# Reshaping a nanobody against the regulator YhcF

The surface this binder covers has a short helix at its center, where glutamates sit beside alanines and leucines. A loop containing prolines leads into the helix, and the target's N-terminal strand lies nearby. The target is YhcF, a GntR-family DNA-binding transcriptional regulator from Actinomycetota, and the binder is a 126-residue nanobody.

Target sequence: MRWTVDHSSRETLPLQIVACVRRGVASGELAVGERLPPAAELAEALSVDRNTVLAAYRRLRDDGVLEFRRGRGARVASSVTEPSPVTEAATTLVAVARRHGLGRQDLIRLIERLT

Starting nanobody: DVQLVESGGGLVQAGGSLRLSCAASGFTISTYSVYWGRQAPGKGREWVSGILRYGGITAYASSVKGRFTISRDNAKNTLYLQMNNLKPEDTALYYCVKAEWDSDDDDEHAKAIHYWGQGTQVTVSS

Here is the predicted structure of the unmutated complex.
Amino acid sequence: MRWTVDHSSRETLPLQIVACVRRGVASGELAVGERLPPAAELAEALSVDRNTVLAAYRRLRDDGVLEFRRGRGARVASSVTEPSPVTEAATTLVAVARRHGLGRQDLIRLIERLT
Amino acid sequence: DVQLVESGGGLVQAGGSLRLSCAASGFTISTYSVYWGRQAPGKGREWVSGILRYGGITAYASSVKGRFTISRDNAKNTLYLQMNNLKPEDTALYYCVKAEWDSDDDDEHAKAIHYWGQGTQVTVSS
Repeated sequence: MRWTVDHSSRETLPLQIVACVRRGVASGELAVGERLPPAAELAEALSVDRNTVLAAYRRLRDDGVLEFRRGRGARVASSVTEPSPVTEAATTLVAVARRHGLGRQDLIRLIERLT
Repeated sequence: DVQLVESGGGLVQAGGSLRLSCAASGFTISTYSVYWGRQAPGKGREWVSGILRYGGITAYASSVKGRFTISRDNAKNTLYLQMNNLKPEDTALYYCVKAEWDSDDDDEHAKAIHYWGQGTQVTVSS
């Protein structure tokens, strides 16, 4: 499942980018130590403001998902845990649930029903 | 040599579908962020849809969201644009773009090198 940035969504663009990167890390599409595109490159490819991308990258750094090296851009932090099949599946479930308006308690109830 | 070659355009009636391809050579498409643009007759270039190098993150112009789907086949080094429910307003020359930026720091003087394909014409009749 691929994640998309939605210019018309109620969720802010920086938060959408943060969510997409987190899903990429959780799924293993972004490996530990892997570099993300320069903010300007991402901004052009997605037609978003460069400061929006920078805000998202800074938030991911503050959350421990990304590391910055001056002049070398952002990369997946070495402290990030390698993904597992269970974690990848759970991340996908959360993403689908958000798109369908399901919250934390809905997901807890669902898991209780299935186990 | 970096080269982008678009194909799959043509004449189609409103409501129809087309799949565009952008075959890349001289670079590995999965290692760069690439996007589709279009230019209608007498109008400026319009960004349509982009896909990131990592994570498969995609974005769409509001005018095409829900109708167009961007994808990438890394084994074929090819970018795709599936266009459904086409409208006359979608008539344009469609092209894919690879942009290389020299920095992701707060460098207001960051520069890019852009590579474009020659484009493929899509014509949607009513």

Residues are numbered sequentially along each chain, not by an antibody scheme. Every structure here is predicted, and every verdict on binding is computed from those models rather than measured.

At the start, the nanobody's Y35, W101 and H114 hydrogen-bond to target E44, while its CDR2 lies against hydrophobic residues and pairs with the N-terminal strand. Each round alters the working design, meaning the best one so far, and is judged against it.

## Round 1: A99→V

A99, in the binder's CDR3, only grazes target E41 and E44. Where A99→V is made, the binder's predicted affinity is about the same.

Valine rests against target E44 and the pose shifts, adding a backbone hydrogen bond to target M1 but losing a salt bridge to target D6. The gains and losses may cancel, and the working design keeps A99.

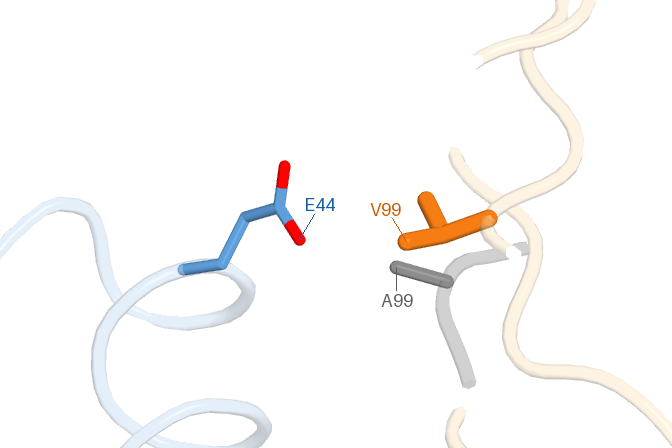
A99→V beside target E44, with the old side chain in gray, the new one in orange and the target in blue. Here and below, any dashes link polar atoms that lie close in one sampled model; the text counts only contacts that most of the models share.

## Round 2: S33→R

S33, in CDR1, sits against target E41. With S33→R applied, binding is predicted to be sharply reduced.

The model cannot place this variant reliably, so there are no contacts to read. Arginine near a glutamate sounds attractive, but it probably needs more room than this spot offers. S33 stays.

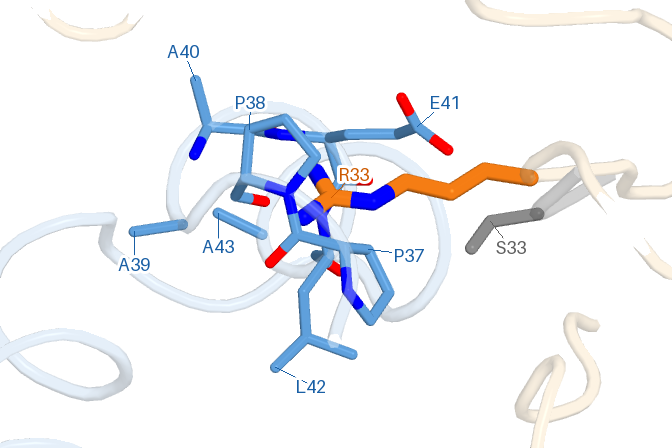
S33→R laid onto the earlier pose, with target residues P37 through A43.

## Round 3: G50→L

G50, in CDR2, makes only faint contact with target A45 and L46. The binder with G50→L is a much weaker predicted hit than the working design.

No convincing complex emerges. Having no side chain may be what lets the target helix come close, and leucine would take up that space. The change is dropped.

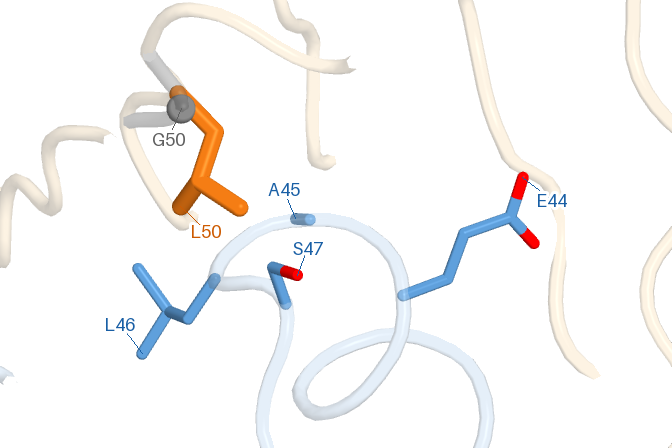
G50→L superimposed on the earlier pose, near target E44, A45, L46 and S47.

## Round 4: G50→D and Y54→R

Both changes put charge into CDR2, where G50 brushes target A45 and L46, and Y54 lies against target L30, L36 and P37. In the variant with G50→D and Y54→R, modelled recognition of the target is far poorer.

Its position on the target is uncertain. Burying a charge against hydrophobic residues is costly, so either change could be responsible. Neither is kept.

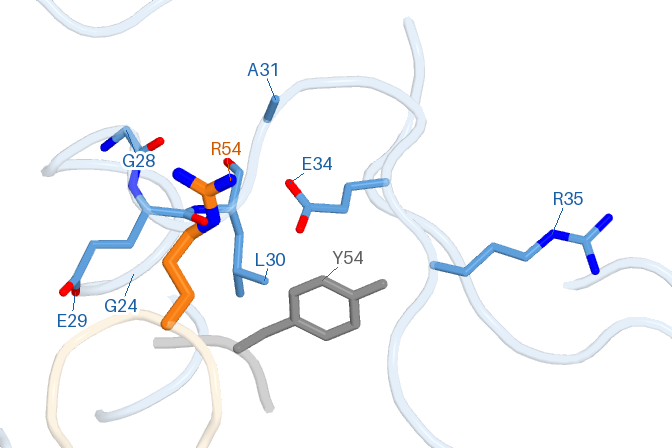
Y54→R laid onto the earlier pose, with target residues including L30, E34 and R35.

## Round 5: I57→R

I57, in CDR2, nestles against target C20 and L46. After I57→R, the interface is predicted to be much less stable.

Again there is no trustworthy pose. A likely reason is that this nonpolar patch cannot repay arginine for the water it would have to shed. I57 remains.

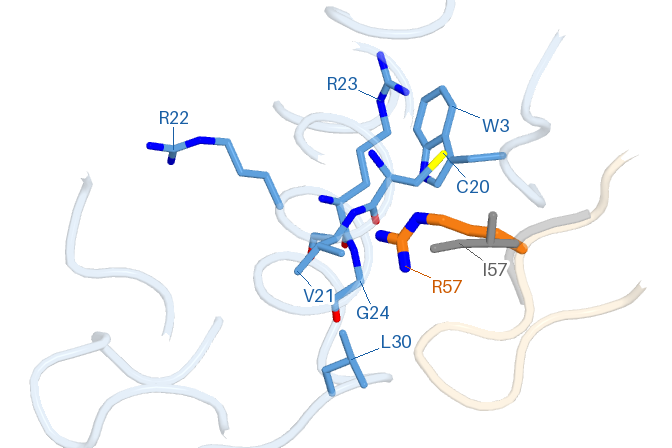
I57→R placed on the earlier pose, among target residues including W3, C20 and L30.

## Round 6: Y54→H

This time the binder's Y54, which contacts target L30, L36 and P37, changes alone. The predicted outcome for Y54→H is a gain of affinity.

Histidine itself only skims target E41, so its own contacts do not explain the gain. The pose shifts, bringing binder L52 and R53 against target E41 and binder W47 against target V5, while the salt bridge to target D6 disappears. The smaller ring may let the whole nanobody settle better. H54 joins the working design.

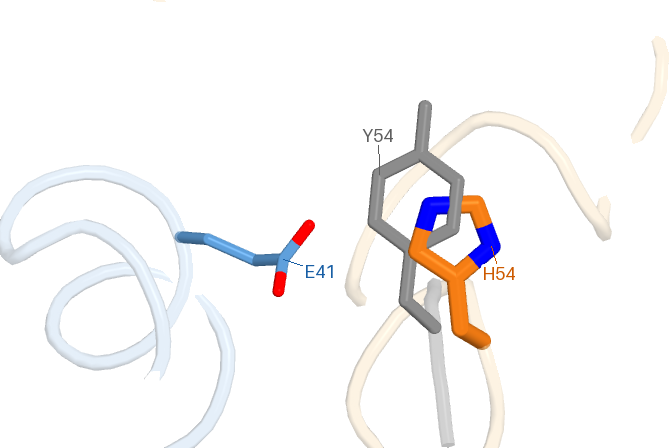
Y54→H near target E41, with the old binder laid onto the new pose.

## Round 7: T58→G

T58, in CDR2, pairs backbone to backbone with target M1 and W3. Where T58→G is made, computed affinity falls steeply.

Glycine keeps just a trace of contact with target W3. Binder G56 also loses its backbone bond to target M1, and binder I57 comes away from M1 and W3. Although the pairing uses backbone atoms, glycine's flexibility probably makes a strand harder to hold in shape. The change is discarded.

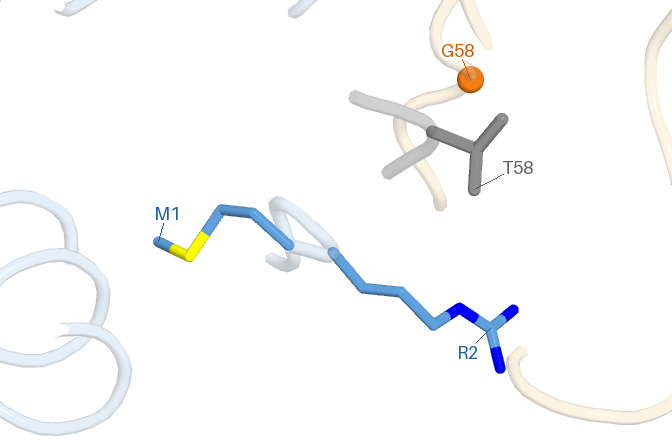
T58→G next to target M1 and R2.

## Round 8: G55→A and S103→N

Neither G55 in CDR2 nor S103 in CDR3 has a consistent contact with the target. With G55→A and S103→N applied, binding is expected to be enhanced.

The new methyl group at 55 meets target E34, while N103 still has no steady partner. Binder H54 now reaches target R35, though binder W47 gives up its hydrogen bond to target A45. The contacts hint at alanine, but this round cannot separate the two changes. Both are carried forward.

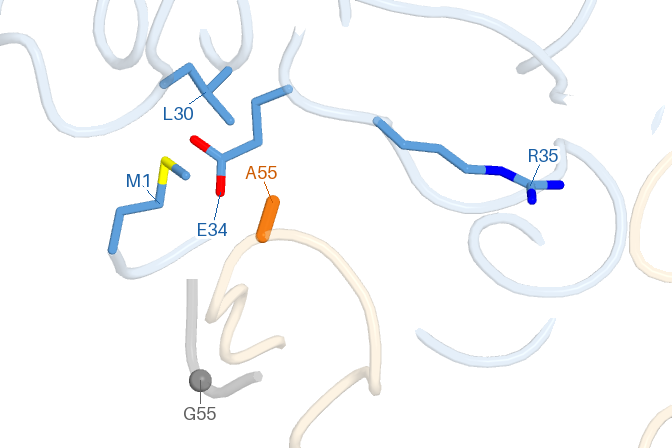
G55→A with target M1, L30, E34 and R35, the old binder superimposed on the new pose.

## Round 9: A55→Y

The binder's A55 now rests on target E34. With A55→Y, the nanobody is modelled as a far weaker hit than the working design.

Tyrosine contacts target L30 and P37 instead, and the pose moves, taking binder Y35 and L52 off target A45. The large ring seems to find room only by disturbing the fit elsewhere. A55 stays.

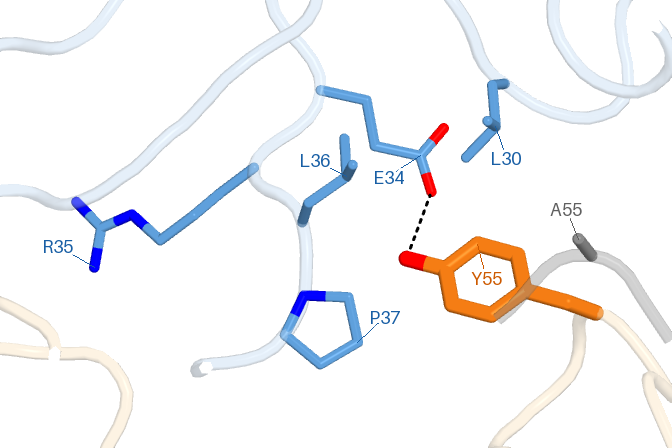
A55→Y with target L30 and E34 through P37, the old binder laid onto the new pose.

## Round 10: A55→S

Serine adds just a hydroxyl to the alanine that touches target E34. In the A55→S variant, predicted recognition of the target is much poorer.

Serine finds no lasting contact, the pose shifts, and binder Y35 leaves target E44 and A45 to hydrogen-bond with target S47. Together with the tyrosine result, this suggests that position 55 suits something both small and nonpolar. Alanine is retained.

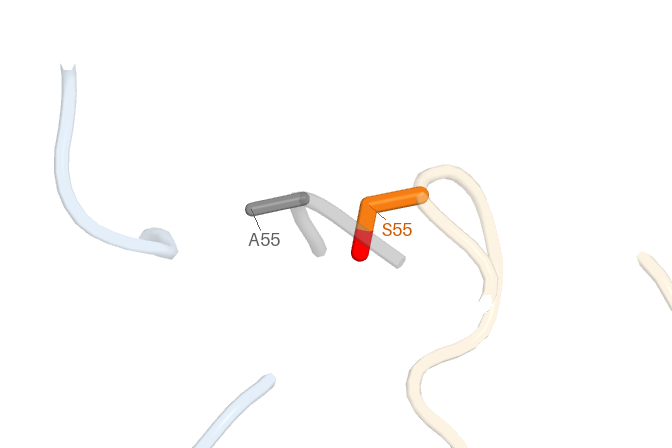
A55→S with the old binder laid onto the new pose and no target residue close enough to draw.

## Round 11: T58→E

Besides pairing with target M1 and W3, the binder's T58 makes a further hydrogen bond to the M1 backbone. After T58→E, the modelled interface is more stable.

Glutamate gives up that extra bond but preserves the pairing, and target R2 switches its hydrogen bond from binder Y60 to binder T69. Unlike glycine, glutamate apparently holds the strand in shape. Its charge may also suit the nearby R2, although no salt bridge appears. E58 enters the working design.

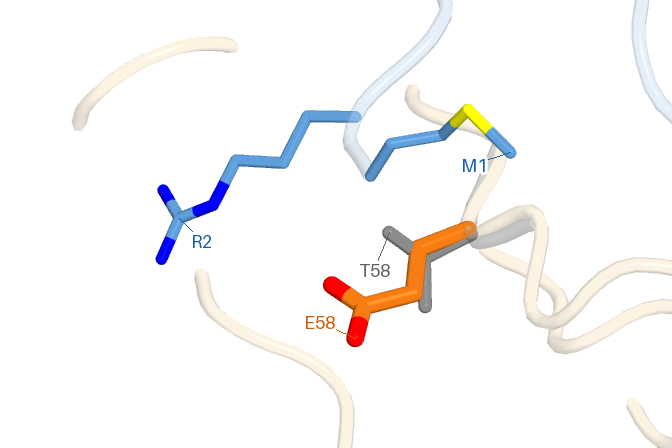
T58→E alongside target M1 and R2.

## Round 12: D105→L

D105, in CDR3, lightly touches target R35, G71 and R72. For D105→L, the prediction is essentially no change in affinity.

Leucine settles against target G71 and R72, but binder I57 loses contact with target M1, and binder T69 loses its bond to target R2. This looks like an even trade, and D105 stays.

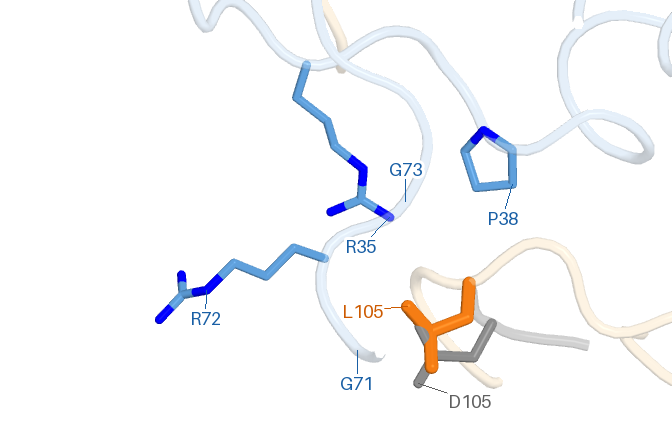
D105→L with target R35, P38, G71, R72 and G73.

## Round 13: Y35→W and D107→M

Y35, in CDR1, hydrogen-bonds to target E44 and lies against E44 and A45. D107, in CDR3, sits on target A39 and A40 and hydrogen-bonds to their backbone. Where Y35→W and D107→M are made, predicted affinity drops sharply.

Tryptophan hardly reaches target E44, and methionine has no stable contact. Aspartate is well suited to the exposed backbone amides at the start of a helix, a role methionine cannot fill. Either loss could explain the result, and neither change is kept.

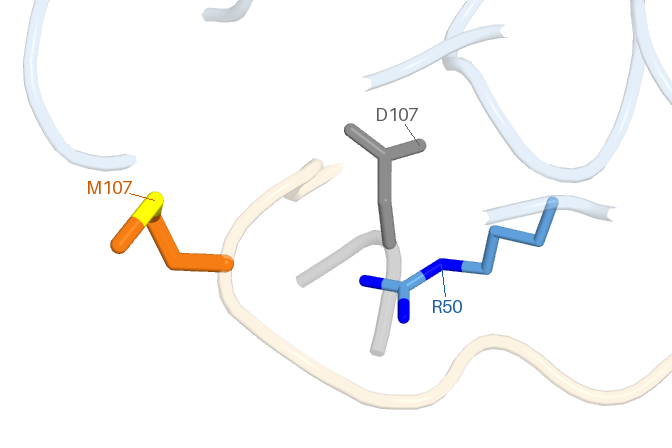
D107→M near target R50, with the old binder placed on the new pose.

## Round 14: Y35→F and W101→I

The binder's Y35 bonds to target E44, while W101 in CDR3 covers target A40, E41 and E44. With Y35→F and W101→I applied, computed binding is greatly reduced.

Phenylalanine still touches target E44 but lacks the hydroxyl to bond with it. Isoleucine keeps target A40 and E41 but misses E44. Both changes loosen the hold on the same glutamate, a plausible cause that cannot be pinned on either alone. Both are dropped.

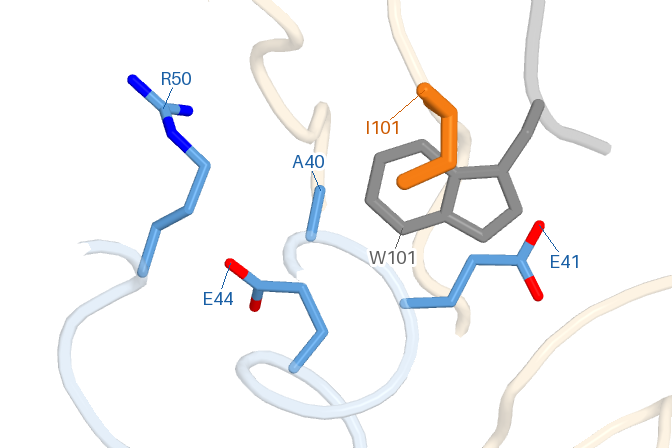
W101→I with target A40, E41, E44 and R50.

## Round 15: S33→W and D107→S

In the working design, S33 hydrogen-bonds to target E41, and D107 to the backbone of target A39 and A40. The binder with S33→W and D107→S is expected to be a much weaker hit.

The model offers no dependable placement. Tryptophan may crowd the helix, and serine may be too short to replace aspartate, but their effects cannot be separated. The working design is unchanged.

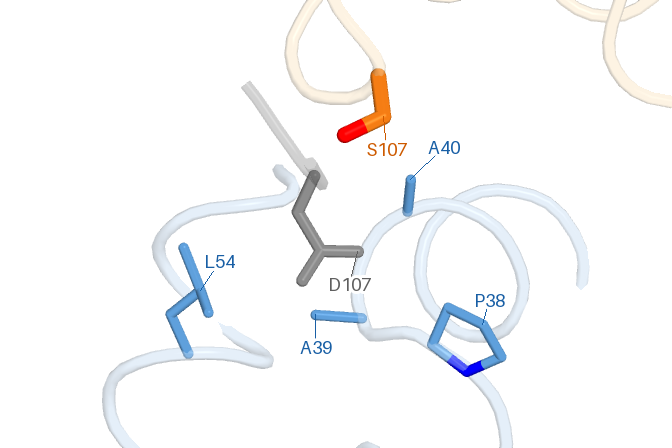
D107→S laid onto the earlier pose, with target P38, A39, A40 and L54.

## Round 16: W101→R

Here the binder's W101, spread over target A40, E41 and E44, changes alone. In the W101→R variant, predicted recognition is far poorer.

No reliable pose is found. Despite the neighboring glutamates, positive charge does not seem to substitute for a broad aromatic face, which can lie along their carbon chains. W101 stays.

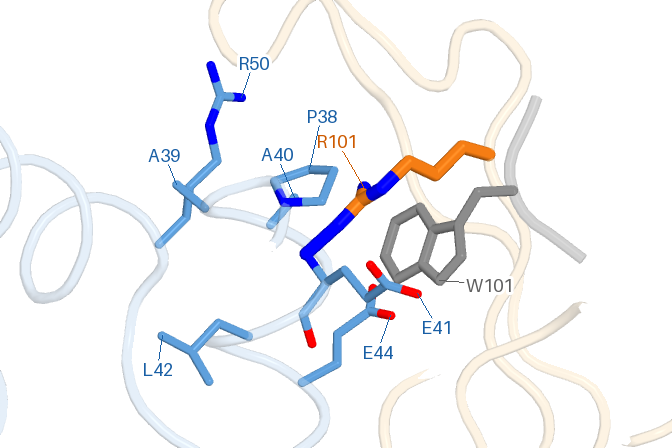
W101→R among target residues including A40, E41, E44 and R50.

## Round 17: A59→L

A59, in CDR2, touches target A45. After A59→L, the interface is predicted to be less stable.

Leucine reaches both A45 and L46 on the target, but binder Y35 no longer presses against target E44, and binder D104 loses a backbone hydrogen bond to target R35. The added bulk may nudge more useful contacts apart. A59 is kept.

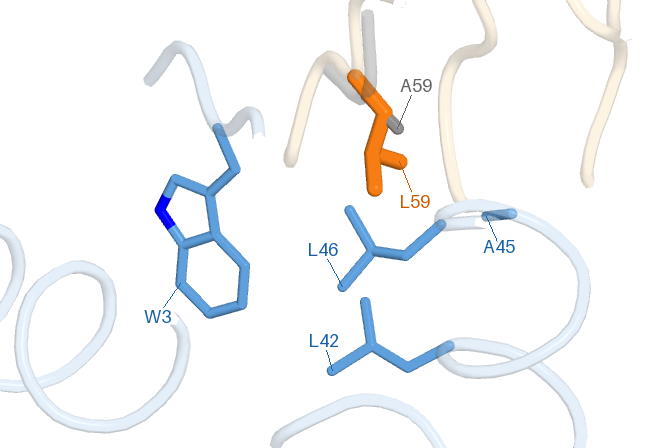
A59→L with target W3, L42, A45 and L46.

## The design with Y54→H, G55→A, T58→E and S103→N

The best design overall is the one from round 11. It is predicted to bind far better than the starting nanobody, and its interface is modelled with confidence.

Final sequence: DVQLVESGGGLVQAGGSLRLSCAASGFTISTYSVYWGRQAPGKGREWVSGILRHAGIEAYASSVKGRFTISRDNAKNTLYLQMNNLKPEDTALYYCVKAEWDNDDDDEHAKAIHYWGQGTQVTVSS

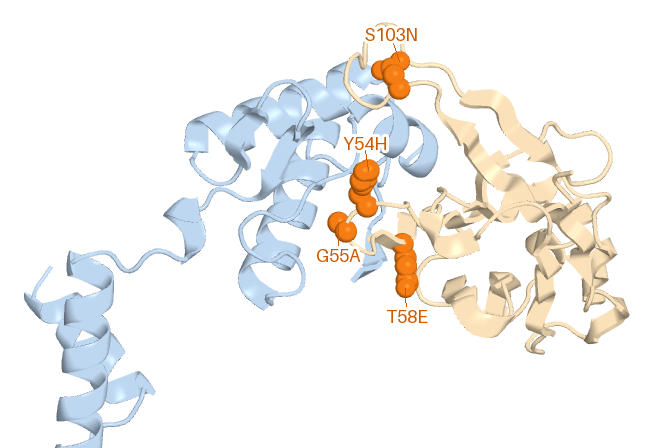
The whole final complex, with the target in pale blue, the binder in pale orange and the side chains that differ from the start as orange spheres.

## What this target wants

On the target helix, the predictions favor hydrogen bonds backed by aromatic packing. Binder Y35 and H114 bond to target E44, and the broad ring of binder W101 lies across it. Target E41 takes a hydrogen bond from the small binder S33 and a salt bridge from binder R53, while binder D107 meets the backbone at the start of the helix.

Along the target's N-terminal strand, the models favor backbone pairing through binder G56, E58 and Y60, with a hydrophobic I57 alongside. At binder position 58, glutamate does better than threonine, and glycine far worse. Over the target loop from E34 to P38, the preferred combination is histidine at binder position 54 and a small, nonpolar alanine at 55, with binder D104 forming a salt bridge to target R35.

The predictions argue against bulk at binder positions 33, 50, 55 and 59, and against arginine at 33, 57 or 101, even where a target glutamate is close. Binder positions 99 and 105 tolerate the hydrophobic replacements tried, with no clear gain. Throughout, a new local contact is worth little in these models if it costs the hold on the helix or the strand.